Binder mutations at the surface of VapC

The binder covers a stretch of helices and loops on VapC, a tRNA(fMet)-specific endonuclease from Caulobacteraceae. This surface mixes hydrophobic side chains with several arginines and a few acidic residues. Every structure and binding outcome here is a computer prediction, not a measurement.

Target sequence: MLDTNVAIHLRDGDAVIDARVDALSPPLLLSIVSRVELEADLGRLDASAGDRRARLNALLDAVPVLPFGSAEAQTYRAIIETCGFSRRKVLDRMIAAQAITAGATLVTRNGDDFRDIPGLKLLEW

Starting minibinder, 92 residues: GEEEAIRRIREKREREGFKNFAEAFEGVFDVYMEYLRENGIDFFDAFSDDYPSKVNEEEIASDLFAAFDALEENDQEAYAEAFLRALIKIAQ

Predicted starting complex, target first:
């Protein structure tokens, strides 16, 4: 599963991130939370957003987007019970809950945001 | 404000009839993004370390857990409203 930051760089055509993603074993996965964040990030961009919109659409068409349901909510509750609630980590921990529930490794460039979560498999770039 | 956002999510559910909880999730964020825009709040700033929060984190967590309880009870209306309340508190 790609975290939102990696997905943003992939949307933006970052050659290093493209090569690293190409070296991964399928399947690639996205969180529904990352979809919301990608849309929010694109909305912050000025007139240059048109190419990035097309790239975002292609990404969302190519990579399955995982929903956030009861199993993910139970996993998220367990994370909060272990780590304590943190306002700033709400979205990242929802993404982590989806990765844990799916048995997927979370790929991130910001491992500090995720290292405290029990049962989360990380690949840090 | 918050009451207007709650009214909007109720109307959205009544008009569209969310097919599943994934659509409810997305609908909540659509209304939340409108709330943020109307209040001049950046989506990512609301989750940042330096955001000047006015609300006790326990109250935010309580609303999130209420949303997850509603999810387990298959209650889309309660889920959408509780989740939206939690998100709005994050931005307060």
């Amino acid at each position: 599963m790609l975290d939102t930051n990696v997905a943003i760089h992939l949307r933006d055509g970052d050659a290093v991130i493209d090569a690293r993603v190409d070296a991964l074993s399928p399947p690639l996965l996205l969180s529904i939370v990352s979809r919301v964040e990608l849309e929010a990030d694109l909305g912050r961009l000025d007139a240059s957003a048109g190419d990035r919109r097309a790239r975002l659409n292609a990404l969302l068409d190519a990579v399955p987007v995982l929903p956030f349901g009861s199993a993910e909510a139970q996993t998220y509750r367990a994370i909060i019970e272990t780590c304590g609630f943190s306002r700033r980590k709400v979205l990242d921990r929802m993404i982590a809950a989806q990765a844990i529930t799916a048995g997927a490794t979370l790929v991130t460039r910001n491992g500090d945001d995720f290292r405290d979560i029990p049962g989360l498999k990380l690949l840090e770039w | 404000g918050e009451e207007e956002a709650i009214r909007r999510i109720r109307e959205k559910r009544e008009r569209e009839g969310f097919k599943n909880f994934a659509e409810a999730f997305e609908g909540v964020f659509d209304v939340y993004m409108e709330y943020l825009r109307e209040n001049g709040i950046d989506f990512f700033d609301a989750f940042s370390d330096d955001y000047p929060s006015k609300v006790n984190e326990e109250e935010i967590a309580s609303d999130l857990f209420a949303a997850f309880d509603a999810l387990e009870e298959n209650d889309q209306e309660a889920y959408a409203e509780a989740f939206l309340r939690a998100l709005i508190k994050i931005a307060q």

Each round mutates the best design so far, initially this minibinder, and is judged against it.

Round 1. Binder I90 rests against target R87 and V90. Is the I90->D variant predicted to bind more tightly?

Prediction: No, far less tightly. No reliable bound arrangement emerges, plausibly because a negative charge is poorly suited to lying against target V90.

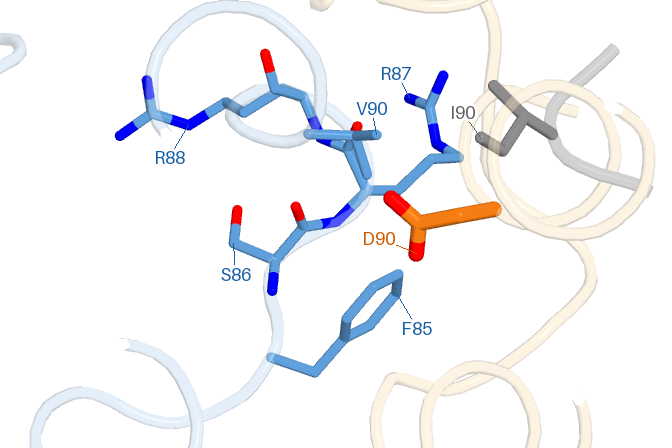
I90->D, with the old side chain gray, the new one orange, and target residues including R87 and V90 blue. Here and below, any dashes link polar atoms that lie close in one sampled model; only those that persist from model to model count as bonds in the text.

Round 2. Binder F43 touches target V36, E37, A40 and L91; binder E57 meets target F85 and R87; binder F83 touches target M94. What do F43->M, E57->Q and F83->R do to predicted affinity?

Prediction: They reduce it sharply. The binder's placement becomes uncertain. A charge beside target M94 could be costly, but no mutation is tested alone.

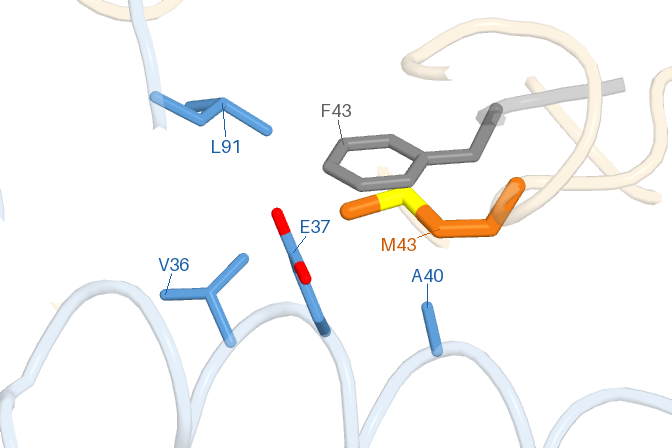
F43->M with target V36, E37, A40 and L91.

Round 3. Binder D69 forms a salt bridge with target R77. Is D69->Y expected to be a gain-of-affinity mutation?

Prediction: No, it greatly reduces affinity. No dependable complex emerges. Tyrosine cannot form the salt bridge, but that alone does not explain so large a drop.

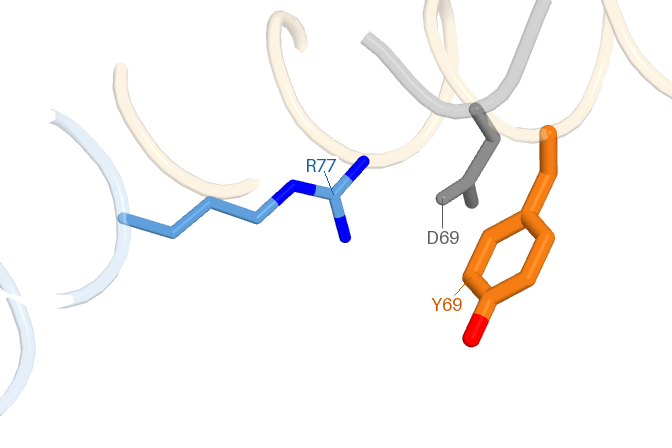
D69->Y with target R77.

Round 4. Binder E26 touches target I32 and pairs with R35, binder F43 covers the target's V36 patch, and binder E72 pairs with target R77. Is binding expected to be better with E26->R, F43->V and E72->Q?

Prediction: No, about the same. Binder R26 approaches the like-charged target R35 but pairs with target E39, while binder V43 and Q72 only graze the surface. New contacts, including binder L64 against target Y76, may offset the losses.

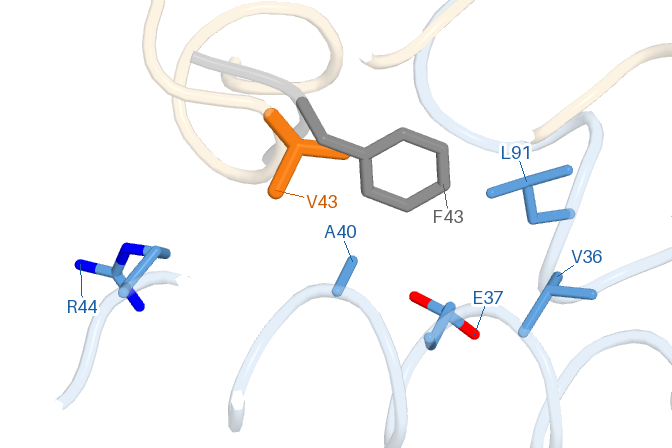
F43->V with target V36, A40, R44 and L91.

Round 5. The backbone of binder A46 hydrogen-bonds to target R87. Does the A46->F variant bind more tightly in the model?

Prediction: No, just as tightly. The backbone bond persists and the ring finds no partner, suggesting that this side chain contributes little.

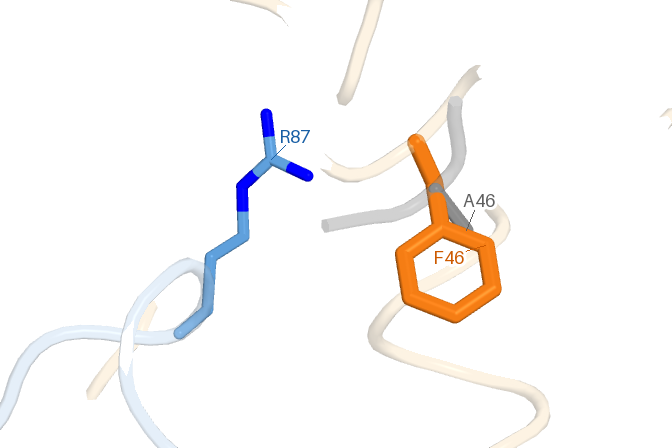
A46->F with target R87.

Round 6. Binder F44 lies across target E37, A40, D41 and R44. What does F44->I do to computed affinity?

Prediction: It leaves it about the same. Isoleucine merely brushes target R44. Perhaps this largely charged patch offers little reward for a hydrophobic ring.

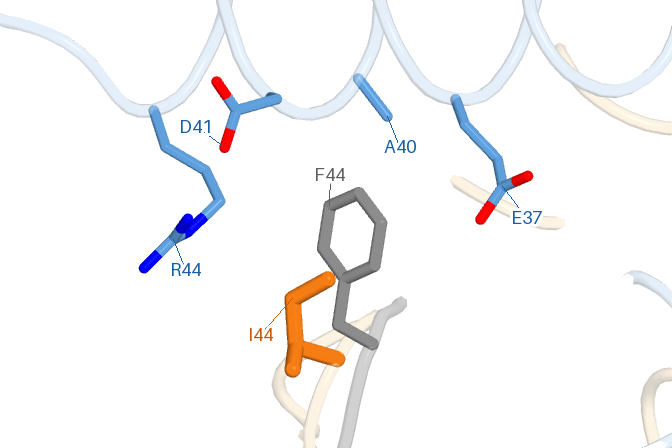
F44->I with target E37, A40, D41 and R44.

Round 7. Binder D49 pairs with target R88, binder I60 touches target F85 and R87, and binder A61 also meets that F85. Do D49->E, I60->A and A61->V bring a predicted gain in affinity?

Prediction: No, affinity falls steeply. The binder cannot be placed reliably. Shortening I60 may strip packing from the target loop, though the three effects cannot be separated.

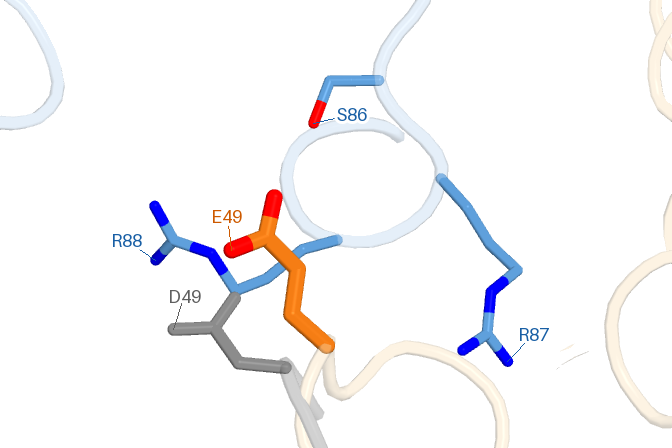
D49->E with target S86, R87 and R88.

Round 8. Binder F43 and F44 cover the target helix around A40, and binder A46 bonds to target R87. Is modelled binding better with F43->I, F44->Y and A46->Q?

Prediction: No, about the same. Binder Y44 still leans on target D41, while the other two new residues make only glancing contact. Neither phenylalanine appears indispensable.

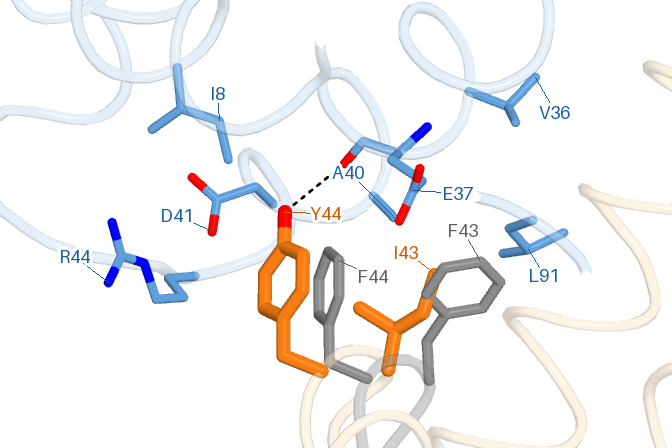
F44->Y and F43->I with target V36, E37, A40, D41 and R44.

Round 9. Binder D49 pairs with target R88, binder Y51 skims target R87, and binder F68 nestles among target F68, A73, Y76 and R77. Is the variant with D49->E, Y51->Q and F68->V expected to bind more tightly?

Prediction: No, just as tightly. Binder E49 touches target R88 without a salt bridge, and binder V68 keeps only target A73 and R77. Binder L71 now reaches target F68 and A73, possibly compensating for the missing ring.

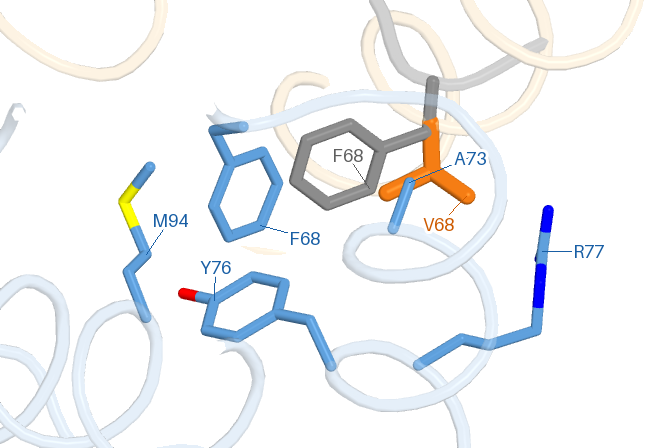
Binder F68->V with target F68, A73, Y76 and R77.

Round 10. Binder F43 sits against target V36, E37, A40 and L91. What does F43->W do to predicted affinity?

Prediction: It leaves it essentially alone. Tryptophan touches the same residues, so its extra bulk seems to add nothing useful.

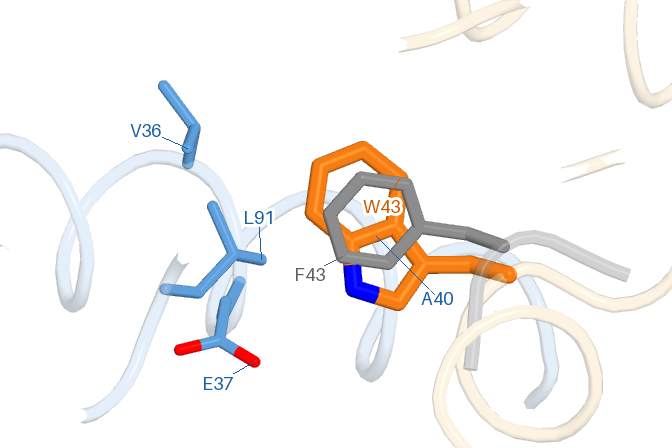
F43->W with target V36, E37, A40 and L91.

Round 11. Binder F25 touches target I32 and F68, binder F44 covers the target helix near D41, and binder E57 meets target F85 and the backbone of target R87. Do F25->L, F44->N and E57->F give a computed gain in affinity?

Prediction: No, they reduce it greatly. No trustworthy complex results. Lost aromatic packing and the loss of E57's hydrogen-bonding group are both possible causes.

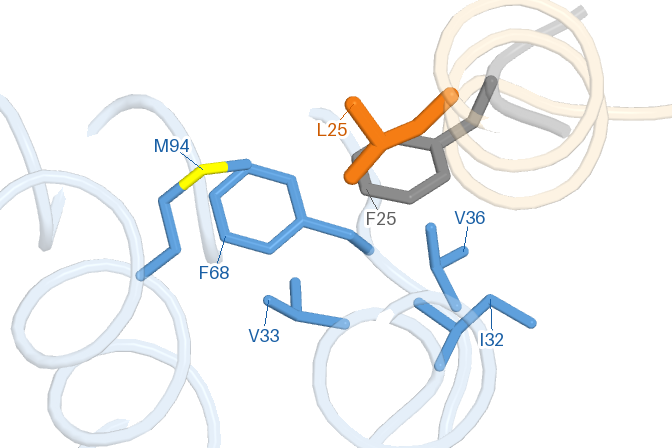
F25->L with target I32, V33, V36 and F68.

Round 12. Binder A61 touches target F85, binder F68 sits around target A73 and Y76, and binder I90 meets target R87 and V90. Is binding predicted to be better with A61->L, F68->V and I90->Q?

Prediction: No, about the same. Binder L61 adds target I80, binder V68 retains only target A73, and binder Q90 hydrogen-bonds with target R87. Gains may balance losses, and position 90 seems to accept a neutral polar residue more readily than aspartate.

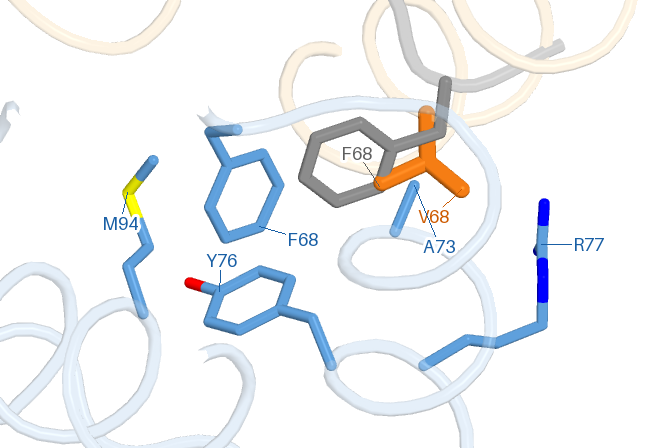
Binder F68->V with target F68, A73, Y76 and M94.

Round 13. Binder L64 presses against target F85 and V90. Does the L64->R variant bind more tightly in the model?

Prediction: No, far less tightly. No convincing placement is found, probably because a long, charged side chain fits badly among these hydrophobic residues.

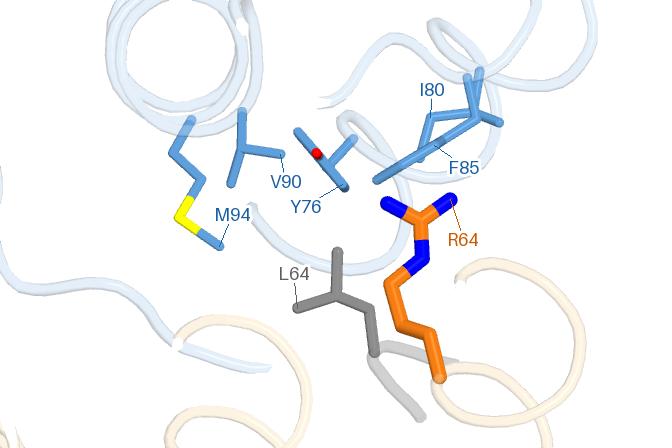
L64->R with target Y76, I80, F85, V90 and M94.

Round 14. Binder V55 lies in a loop and makes no consistent contact with the target. What does V55->G do to computed affinity?

Prediction: It raises it, and the mutation is kept. Glycine makes no consistent contact either. The backbone of binder I90 gains a hydrogen bond to target R87, while binder S48 and E57 lose their bonds to that residue. Glycine's flexibility may let the loop settle differently, but the contacts alone do not explain the gain.

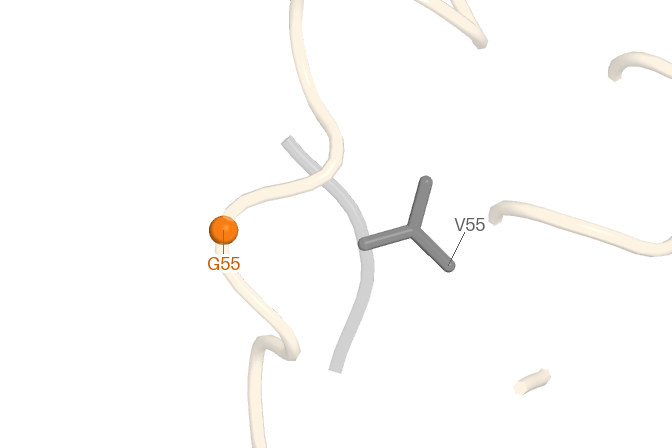
V55->G, with no target residue near enough to draw.

Round 15. In the design carrying G55, binder D69 pairs with target R77. Is D69->W a predicted gain-of-affinity mutation?

Prediction: No, affinity is about unchanged. Tryptophan finds no lasting contact, while binder F68 gains target M94 and binder E72 gains target S70. The salt bridge appears dispensable here; why tyrosine fares so much worse in the starting design is unclear.

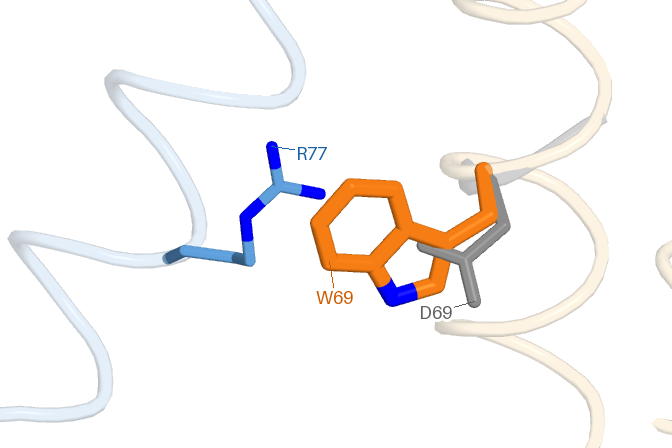
D69->W with target R77.

Round 16. Binder loop residue D49 now rests on target R88 without a salt bridge. Is binding expected to be better with D49->P?

Prediction: No, worse. Proline still touches target R88, so the contacts offer no explanation. Its rigid ring may restrict the loop unfavorably.

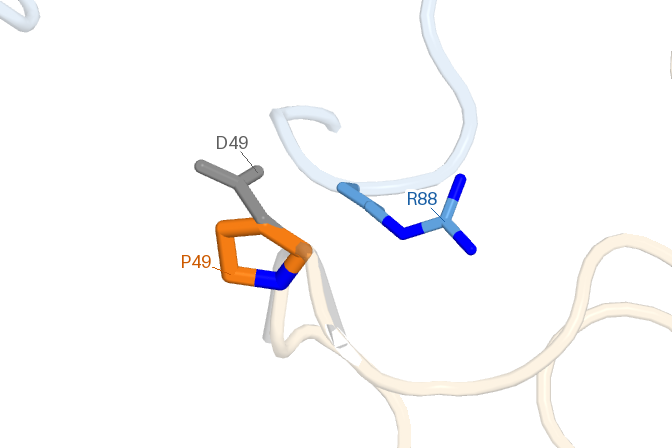
D49->P with target R88.

Round 17. Binder A61 touches target F85 from the binder's fourth helix. Is the A61->K variant predicted to bind more tightly than the best design so far?

Prediction: Yes, more tightly, and K61 is carried forward with G55. Lysine keeps the contact with target F85, and binder F47 gains target R88. Lysine's long hydrocarbon stem may cover the aromatic ring better while its charge stays in water.

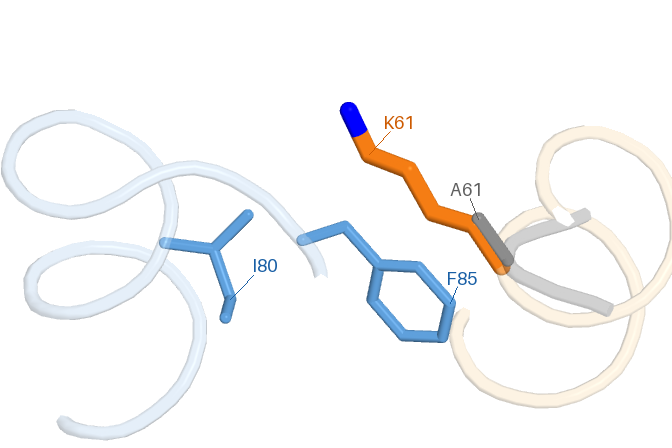
A61->K with target I80 and F85.

Round 18. Binder A22 grazes target I32, binder E26 pairs with target R35, and binder F65 lies on target Y76, R77 and I80. What do A22->S, E26->L and F65->L do to predicted affinity?

Prediction: They raise it, and all three are kept. Binder L26 trades the salt bridge for packing against target I32 and R35, and binder F43 regains target V36. Binder S22 brushes target I32 and P67, while binder L65 only skims target R77 and I80. Better hydrophobic coverage near target I32 may help, but the gain belongs to the group.

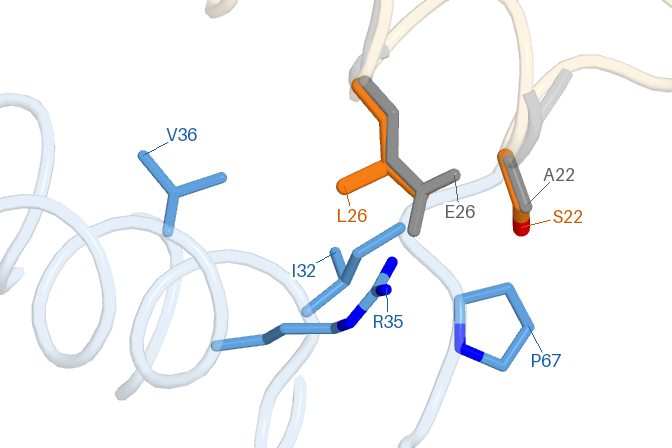
E26->L and A22->S with target I32, R35, V36 and P67.

The best design overall carries A22->S, E26->L, V55->G, A61->K and F65->L. It is predicted to bind far better than the starting design, with a confidently modelled interface.

Final sequence: GEEEAIRRIREKREREGFKNFSEAFLGVFDVYMEYLRENGIDFFDAFSDDYPSKGNEEEIKSDLLAAFDALEENDQEAYAEAFLRALIKIAQ

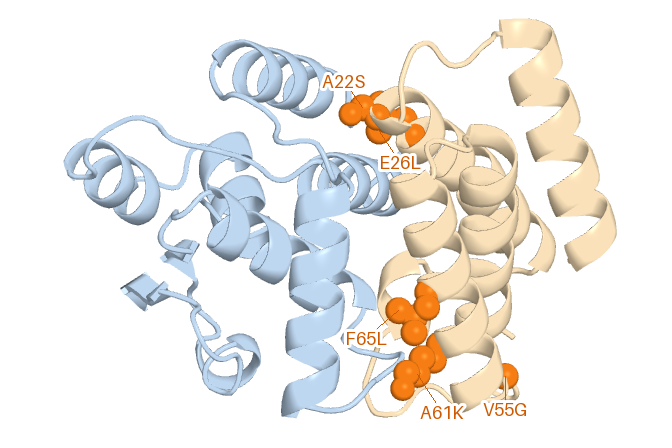
The final complex, with the target pale blue, the binder pale orange and the mutated side chains as orange spheres.

The predictions favor a binder that lays hydrophobic side chains around target F85 and V90 while its loop hydrogen-bonds to target R87 and R88. Binder L64 and I90 give the clearest warnings: avoid arginine at 64 and aspartate at 90. Binder F25, E57, I60 and F83 also look worth preserving, although their mutations fail only in combinations.

The individually favored changes are a flexible glycine at binder position 55 and a long lysine at 61, beside target F85. Leucine at 26, facing target I32, is favored together with serine at 22 and leucine at 65. Binder F43, F44 and F68 cover much of the surface but tolerate smaller hydrophobic residues, and extra bulk at 43 or 46 brings no predicted benefit. Individual salt bridges appear replaceable, yet the predictions disfavor tyrosine at binder position 69 and proline in the loop at 49.